Antibody Fv variants against bacterial SsrA-binding protein

The starting design is an antibody Fv that sits on bacterial SsrA-binding protein with loops from both VH and VL in contact. All structures and outcomes described here are predictions from a structural model, plausible but untested by experiment.

Starting design: VH: QVQLVQSGAEVKKPGASVKVSCKASGYTFTDDFINWVRQAPGQGLEWMGWIYPGEGFANYAQKVQGRVTMTADTSTSTAYMDLRSLRSDDTAVYYCARDERPDDDIGLDVWGQGTTVTVSS VL: DIVMTQTPLSLSVTPGQPASISCKSSQSLDYRDKKADLYWYLQKPGQPPQLLIYKVSNRFSGVPDRFSGSGSGTDFTLKISRVEAEDVGIYYCMQDPNSSLTFGQGTKVEIK

Target sequence: MNSKKQQGDGEKIVAANRKAFHDYFILERLEVGIALVGSEMRPCREGRVTLKDSYAEEIGGQLWLHDMHIGSNPFSNRMDHEPERKRRLLAHKSEIIKWGYKVRTSSMTIVPLKVYFKNGKVKVELGLAKGKAKYDKREALQKKDAKRDAERELGGRY

A model of the two together, with the target as the first chain:
Amino acid sequence: MNSKKQQGDGEKIVAANRKAFHDYFILERLEVGIALVGSEMRPCREGRVTLKDSYAEEIGGQLWLHDMHIGSNPFSNRMDHEPERKRRLLAHKSEIIKWGYKVRTSSMTIVPLKVYFKNGKVKVELGLAKGKAKYDKREALQKKDAKRDAERELGGRY
Amino acid sequence: QVQLVQSGAEVKKPGASVKVSCKASGYTFTDDFINWVRQAPGQGLEWMGWIYPGEGFANYAQKVQGRVTMTADTSTSTAYMDLRSLRSDDTAVYYCARDERPDDDIGLDVWGQGTTVTVSS
Amino acid sequence: DIVMTQTPLSLSVTPGQPASISCKSSQSLDYRDKKADLYWYLQKPGQPPQLLIYKVSNRFSGVPDRFSGSGSGTDFTLKISRVEAEDVGIYYCMQDPNSSLTFGQGTKVEIK
Repeated sequence: MNSKKQQGDGEKIVAANRKAFHDYFILERLEVGIALVGSEMRPCREGRVTLKDSYAEEIGGQLWLHDMHIGSNPFSNRMDHEPERKRRLLAHKSEIIKWGYKVRTSSMTIVPLKVYFKNGKVKVELGLAKGKAKYDKREALQKKDAKRDAERELGGRY
Repeated sequence: QVQLVQSGAEVKKPGASVKVSCKASGYTFTDDFINWVRQAPGQGLEWMGWIYPGEGFANYAQKVQGRVTMTADTSTSTAYMDLRSLRSDDTAVYYCARDERPDDDIGLDVWGQGTTVTVSS
Repeated sequence: DIVMTQTPLSLSVTPGQPASISCKSSQSLDYRDKKADLYWYLQKPGQPPQLLIYKVSNRFSGVPDRFSGSGSGTDFTLKISRVEAEDVGIYYCMQDPNSSLTFGQGTKVEIK
């Protein structure tokens, strides 16, 4: 249906968050705006944005994005931003309240999935996410490694 | 034994499509990402995209966005790369590759044998 | 839009001698207190690529200790302390910023 909004003229992908899809089940998605300072616009156009290990949280009725990295300007130190400064996200109040409630009442987190330009503005797609069980994966990997080790000792040079 | 086994060589004309398969064995297919990387004759490696078979999510390289679709069939443990509107500069060996330990950031640890796709008139 | 530039593009080495390959990114790969998402692969003749080094300096399982990786910022290096005949092939650096992957153009290593 609305996948046609990915036409090239109005949208340009800046960054995607592969690790988020690996680490989480993505239950819902939400497009939000982001409050940037002027020095951050050029790095965004140049794709110097890293989303790995970033997250969003609701604080006092506002939605904040933590630990997103936006690269500095290599030739200008006067107006540079702190690369990982906290940034306010722009969403409808009802959406902020809904997701804030889910995070507070469940084992969920809010992670950015991608950042892109849309109609000249920087947008962020957020995911309402539930963590995958690391212990189960680690245990399975340990059992797999132990089985391979045992097979090598028993099998010799198969 | 972890293996990725790809479909055989293809010869196509410009404007056609090709669908390359990558059958995984020896591990849980839905746990890891599958990347597609191509190599034109005498050229270097070019990343085309990834798919996460566990959730069905994909991300594509900008150069091929709009012409490529990556899918996965979890019942057969097979990933697919469908490249449409073929051009002569799509002639390449196409590789699939994956990471066995998704939490370790190890990179592309197991590769398929490669599938040669030739696009000529 | 990160570009990974390798030098040299071709390297001819006497067996038993060291080799050094440089990989330079078009922008810093520094990321807080963590090692850069910078990887090295070897493609031996007629074979698919194989992983050598992950996260700048970690050797993958089974990789001999004569291979070492180092670097930070925009500058990264793969060193082979003593080149052997099995080390012949094309070496690629790769950056993985968690959204897409970018390879360098490759460095061909030959014996002689």

Numbering is sequential along each chain. VH F33, W50 and F57 cover target R18 and F21, while CDR-H3 reaches target H22, L141, K144 and D145. VL supplies several salt bridges: R32 to target D67 and E84, K34 to target D53, D37 to target K52, and D96 to target R18. Each round mutates the running best, which at first is this design.

Round 1 makes VH E100Y, which is predicted to be helpful. The CDR-H3 glutamate forms a salt bridge with target K144, whereas the tyrosine only grazes target H22. The pose shifts, pairing VH D31 with target K132 and costing VL N98 its hydrogen bonds to target N17 and R18. The tyrosine's own contacts do not explain the gain, which may come from the new seating. The mutation is carried forward.

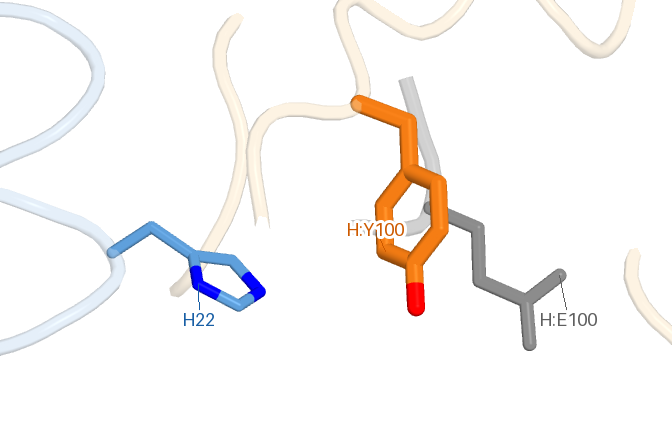
VH E100Y near target H22, with the old binder laid onto the new pose, the old side chain gray, the new one orange and target residues blue. These views use one predicted model apiece and draw its polar contacts as dashes; the text follows the consensus of the predictions, so the two can differ.

In round 2, VL D96Q makes predicted binding far weaker. The CDR-L3 aspartate pairs with target R18, and with glutamine there the Fv cannot be placed reliably. A longer, neutral amide cannot balance the arginine's charge, which suggests that this salt bridge anchors the complex. VL D96 stays.

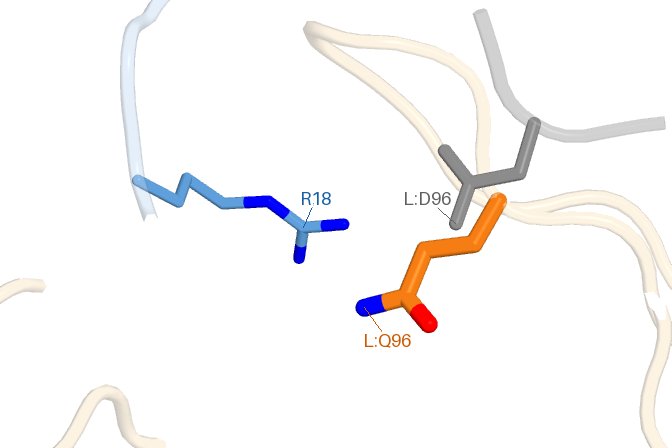
VL D96Q, shown with target R18.

Round 3 tries VL Q27E/P97F, and the variant is superior by the score. In CDR-L3, the proline only brushes target V49 and T50. The phenylalanine lies against target R48, V49, T50 and H69, with backbone hydrogen bonds to target T50 and K52. In CDR-L1, the mutation at position 27 turns a hydrogen bond with target R48 into a salt bridge, but puts negative charge near target E46. A ring covering an underused surface is a plausible source of the gain, although the pose shifts and neither mutation is tested alone. Both join the running best.

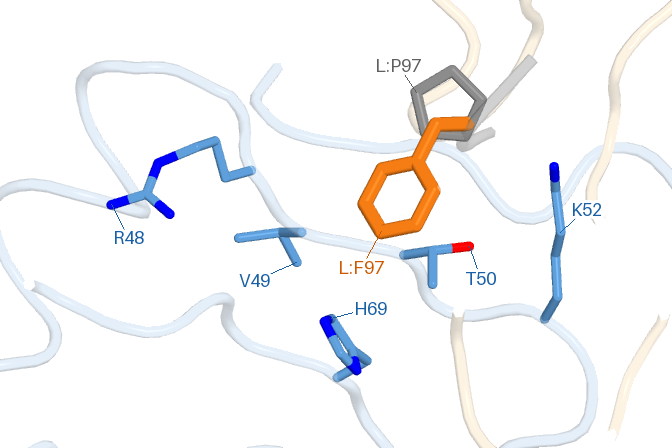
VL P97F with target R48, V49, T50, K52 and H69.

VL K34F, in round 4, is predicted to be very harmful. The CDR-L1 lysine forms a salt bridge with target D53. The phenylalanine still touches that aspartate but offers it neither a charge nor a hydrogen bond, which probably accounts for the loss. The Fv also moves, separating VL E27 from target R48. The lysine is kept.

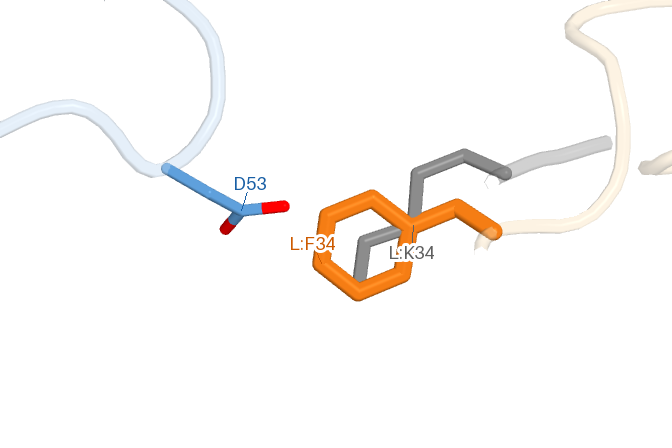
VL K34F beside target D53.

Round 5 introduces VL R32W/L101V and is far inferior by the score. In the running best, VL R32 pairs with target D53, rests against target D67 and E84, and hydrogen bonds to the target backbone at K52 and D67. VL L101, in CDR-L3, has only marginal contact with target R18. The variant has no dependable pose and is dropped. A bulky indole may fit this acidic patch poorly, or valine may support CDR-L3 less well, but this round cannot separate the two.

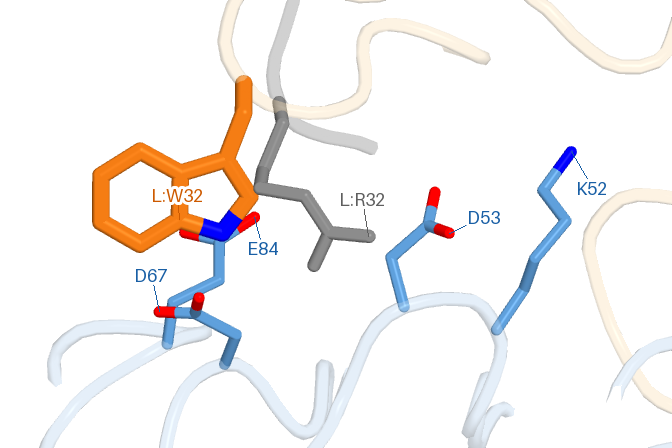
VL R32W with target K52, D53, D67 and E84.

With VL D96K in round 6, predicted binding is much weaker. The lysine lies alongside target R18 and makes a backbone hydrogen bond to it, but the salt bridge is gone, and in the shifted pose VH F33 leaves target F21. Both a neutral and a positive replacement fare badly, so negative charge appears to be what this position needs. The running best is unchanged.

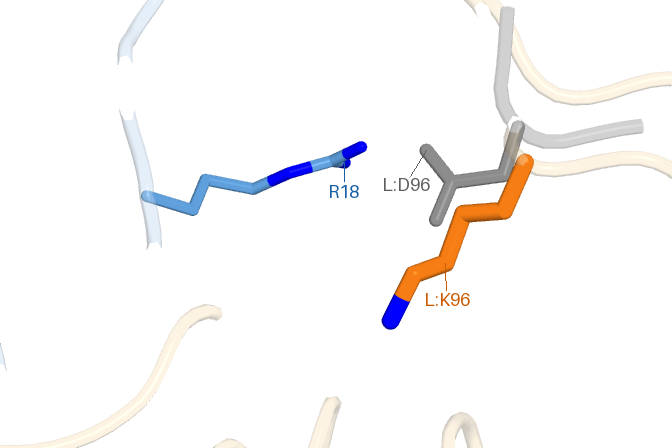
VL D96K, shown with target R18.

Round 7 combines VL D30M/S99A, which is predicted to be harmless but brings no gain. VL position 30 hardly reaches target H69 with either side chain. VL S99 hydrogen bonds to target R18 and the backbone of target A16, while the alanine sits against target I13 and A15 and bonds backbone to backbone with target V14. One set of contacts may offset the other. Neither mutation is kept.

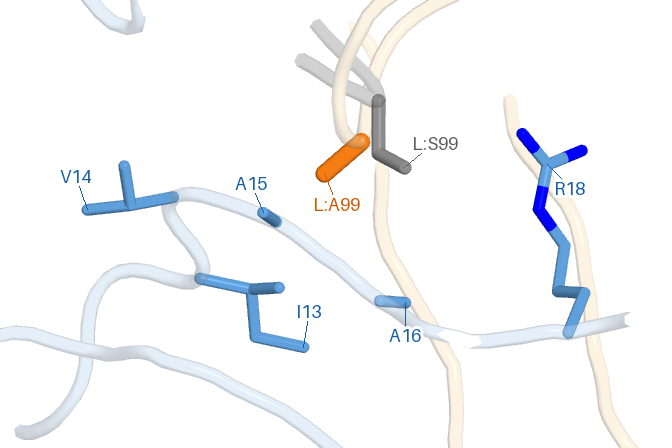
VL S99A with target I13, V14, A15, A16 and R18.

In round 8, VL R32G leaves predicted binding about the same. Glycine gives up the arginine's contacts, including the salt bridge to target D53, and retains only a backbone hydrogen bond to target E84. A side chain can thus look busy and yet seem dispensable. This suggests that the loss in round 5 comes from adding tryptophan, from VL L101V or from both, more than from removing arginine. The running best retains VL R32.

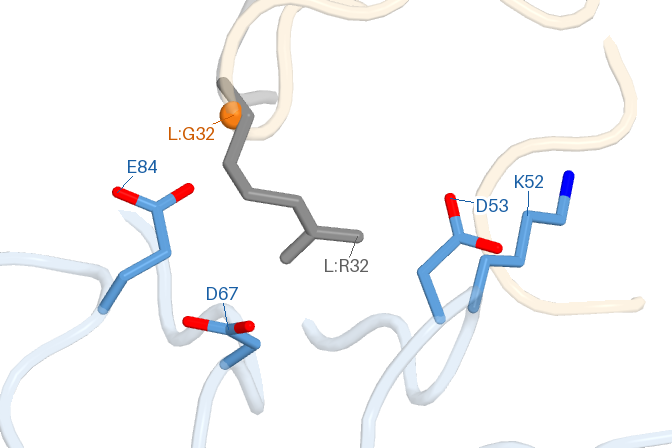
VL R32G with target K52, D53, D67 and E84.

Round 9 makes VH R101N, and the variant is about level by the score. The asparagine keeps the arginine's contact with target H22 and removes a positive charge from beside target R18. However, a backbone hydrogen bond to target K19 disappears as the pose shifts. Relief of repulsion may balance that loss, or both may matter little. The mutation is not carried forward.

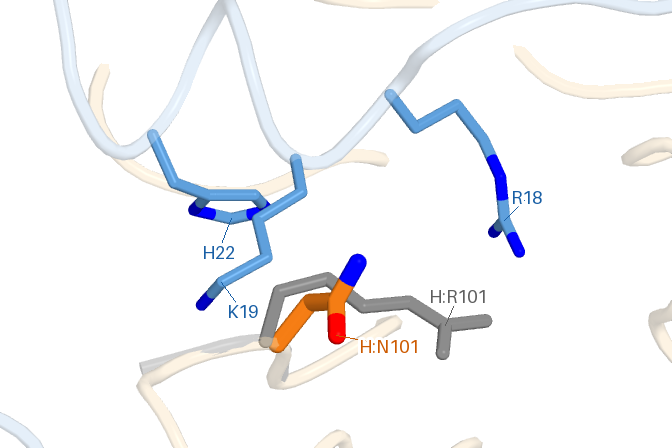
VH R101N with target R18, K19 and H22, the old binder laid onto the new pose.

VL E27Y, in round 10, makes predicted binding stronger. The glutamate pairs with target R48 but sits close to the like charge of target E46. Tyrosine stays against the arginine and hydrogen bonds to the target glutamate. Where the target presents opposite charges side by side, a neutral ring with a hydroxyl apparently suits both, even at the price of a salt bridge. This variant becomes the running best.

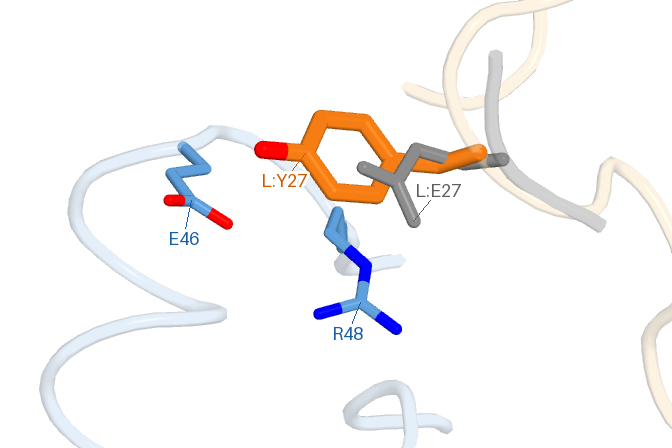
VL E27Y with target E46 and R48.

Round 11 tests VH P102S/D105W, both in CDR-H3, and the pair is predicted to be harmful. The proline rests on target H22 and makes a backbone hydrogen bond to target K19, whereas the serine holds no lasting contact. The aspartate only skims target K19, and the tryptophan meets target R18 instead. In the shifted pose, VH F33 loses target F21, and VH F57 and N59 lose target I13. A looser loop or the added bulk could be responsible. Both mutations are dropped.

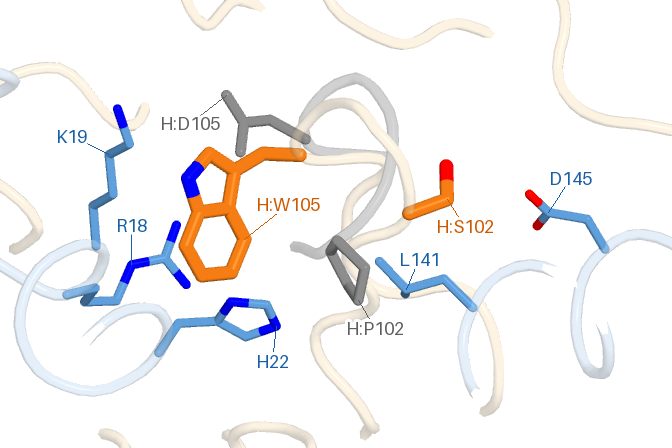
VH P102S/D105W with target R18, K19, H22, L141 and D145, the old binder laid onto the new pose.

In round 12, VH W50F/P102R is inferior by the score. The CDR-H2 tryptophan spans target A16 and R18, but the smaller phenylalanine reaches only R18. Arginine at VH 102 still touches target H22 but lacks the backbone hydrogen bond to target K19. The pose moves, and VH F57 again parts from target I13. Reduced aromatic coverage and loss of the rigid proline are both possible causes. The running best stands.

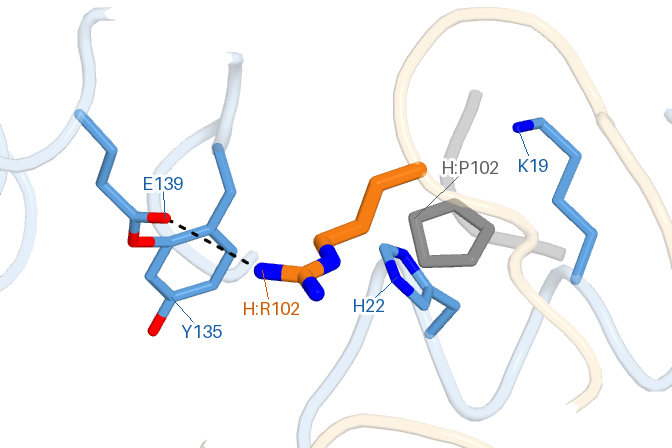
VH P102R with target K19, H22, Y135 and E139.

Round 13 brings VH F57N/P102L, and predicted binding is weaker. The CDR-H2 phenylalanine covers target I13, A16, F21 and K114. Of these, asparagine keeps only F21, while adding a hydrogen bond to target R29. The leucine scarcely reaches target H22. Lost nonpolar contact may outweigh the new bond, but rounds 11 to 13 all remove VH P102 alongside another mutation, so their losses cannot be assigned to one position. This pair is also set aside.

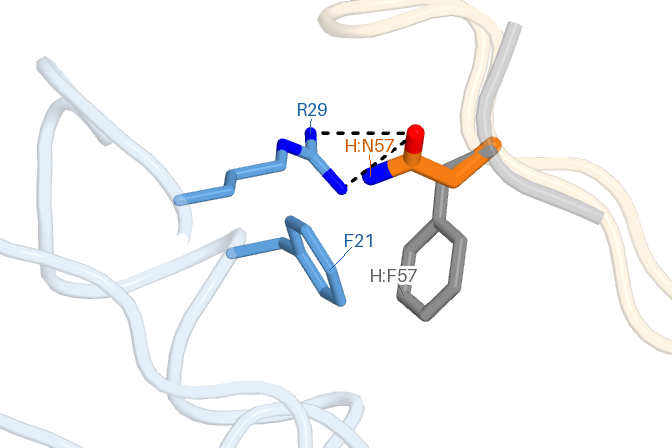
VH F57N with target F21 and R29, the old binder laid onto the new pose.

Round 14 makes VH D31N/N35S in CDR-H1, which is predicted to be neutral. Position 31 goes from a glancing contact with target H22 to a backbone hydrogen bond, while position 35 loses its faint contact with target R18. The pose shifts and VH P102 loses its backbone hydrogen bond to target K19, so that bond alone probably does not explain the losses in the proline variants. Neither mutation is retained.

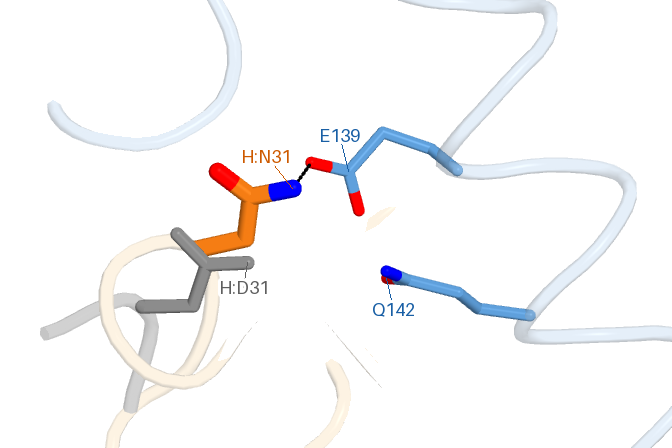
VH D31N, shown with target E139 and Q142.

The best design overall is the one from round 10, carrying VH E100Y and VL Q27Y/P97F relative to the start. It is far superior to the starting design by the score, and its interface is predicted with confidence.

Final design: VH: QVQLVQSGAEVKKPGASVKVSCKASGYTFTDDFINWVRQAPGQGLEWMGWIYPGEGFANYAQKVQGRVTMTADTSTSTAYMDLRSLRSDDTAVYYCARDYRPDDDIGLDVWGQGTTVTVSS VL: DIVMTQTPLSLSVTPGQPASISCKSSYSLDYRDKKADLYWYLQKPGQPPQLLIYKVSNRFSGVPDRFSGSGSGTDFTLKISRVEAEDVGIYYCMQDFNSSLTFGQGTKVEIK

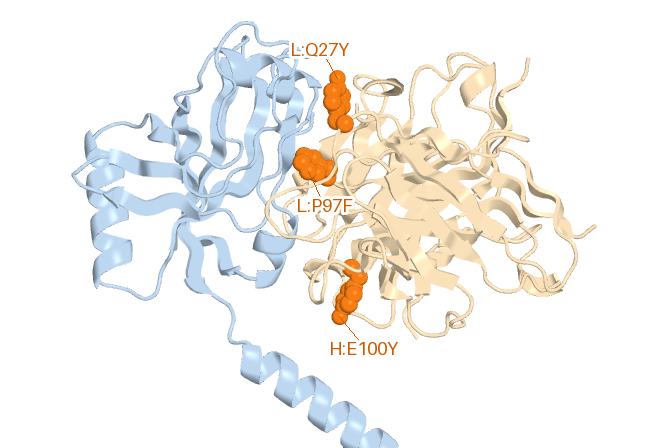
The whole final complex, with the target pale blue, the binder pale orange and the side chains that differ from the start as orange spheres.

Against this target, the predictions favor an acid at VL 96 facing target R18 and a positive side chain at VL 34 facing target D53. Around these they favor aromatics: tyrosine at VL 27 by target E46 and R48, and probably phenylalanine at VL 97 over target R48 to T50 and H69. Tyrosine is also preferred to glutamate at VH 100, for reasons the contacts leave unclear. VH F33, W50 and F57 cover the target surface around I13, A16, R18 and F21, and VH P102 rests on target H22. These look worth keeping, although VH F33 is never mutated and the others change only in pairs.

VL 30 and 99 and VH 31, 35 and 101 tolerate the replacements tried, and VL 32 tolerates glycine. The predictions argue against neutralizing or reversing the charge at VL 96, putting a nonpolar ring at VL 34, combining VL R32W/L101V, and replacing VH P102 while shrinking a CDR-H2 aromatic or enlarging VH 105.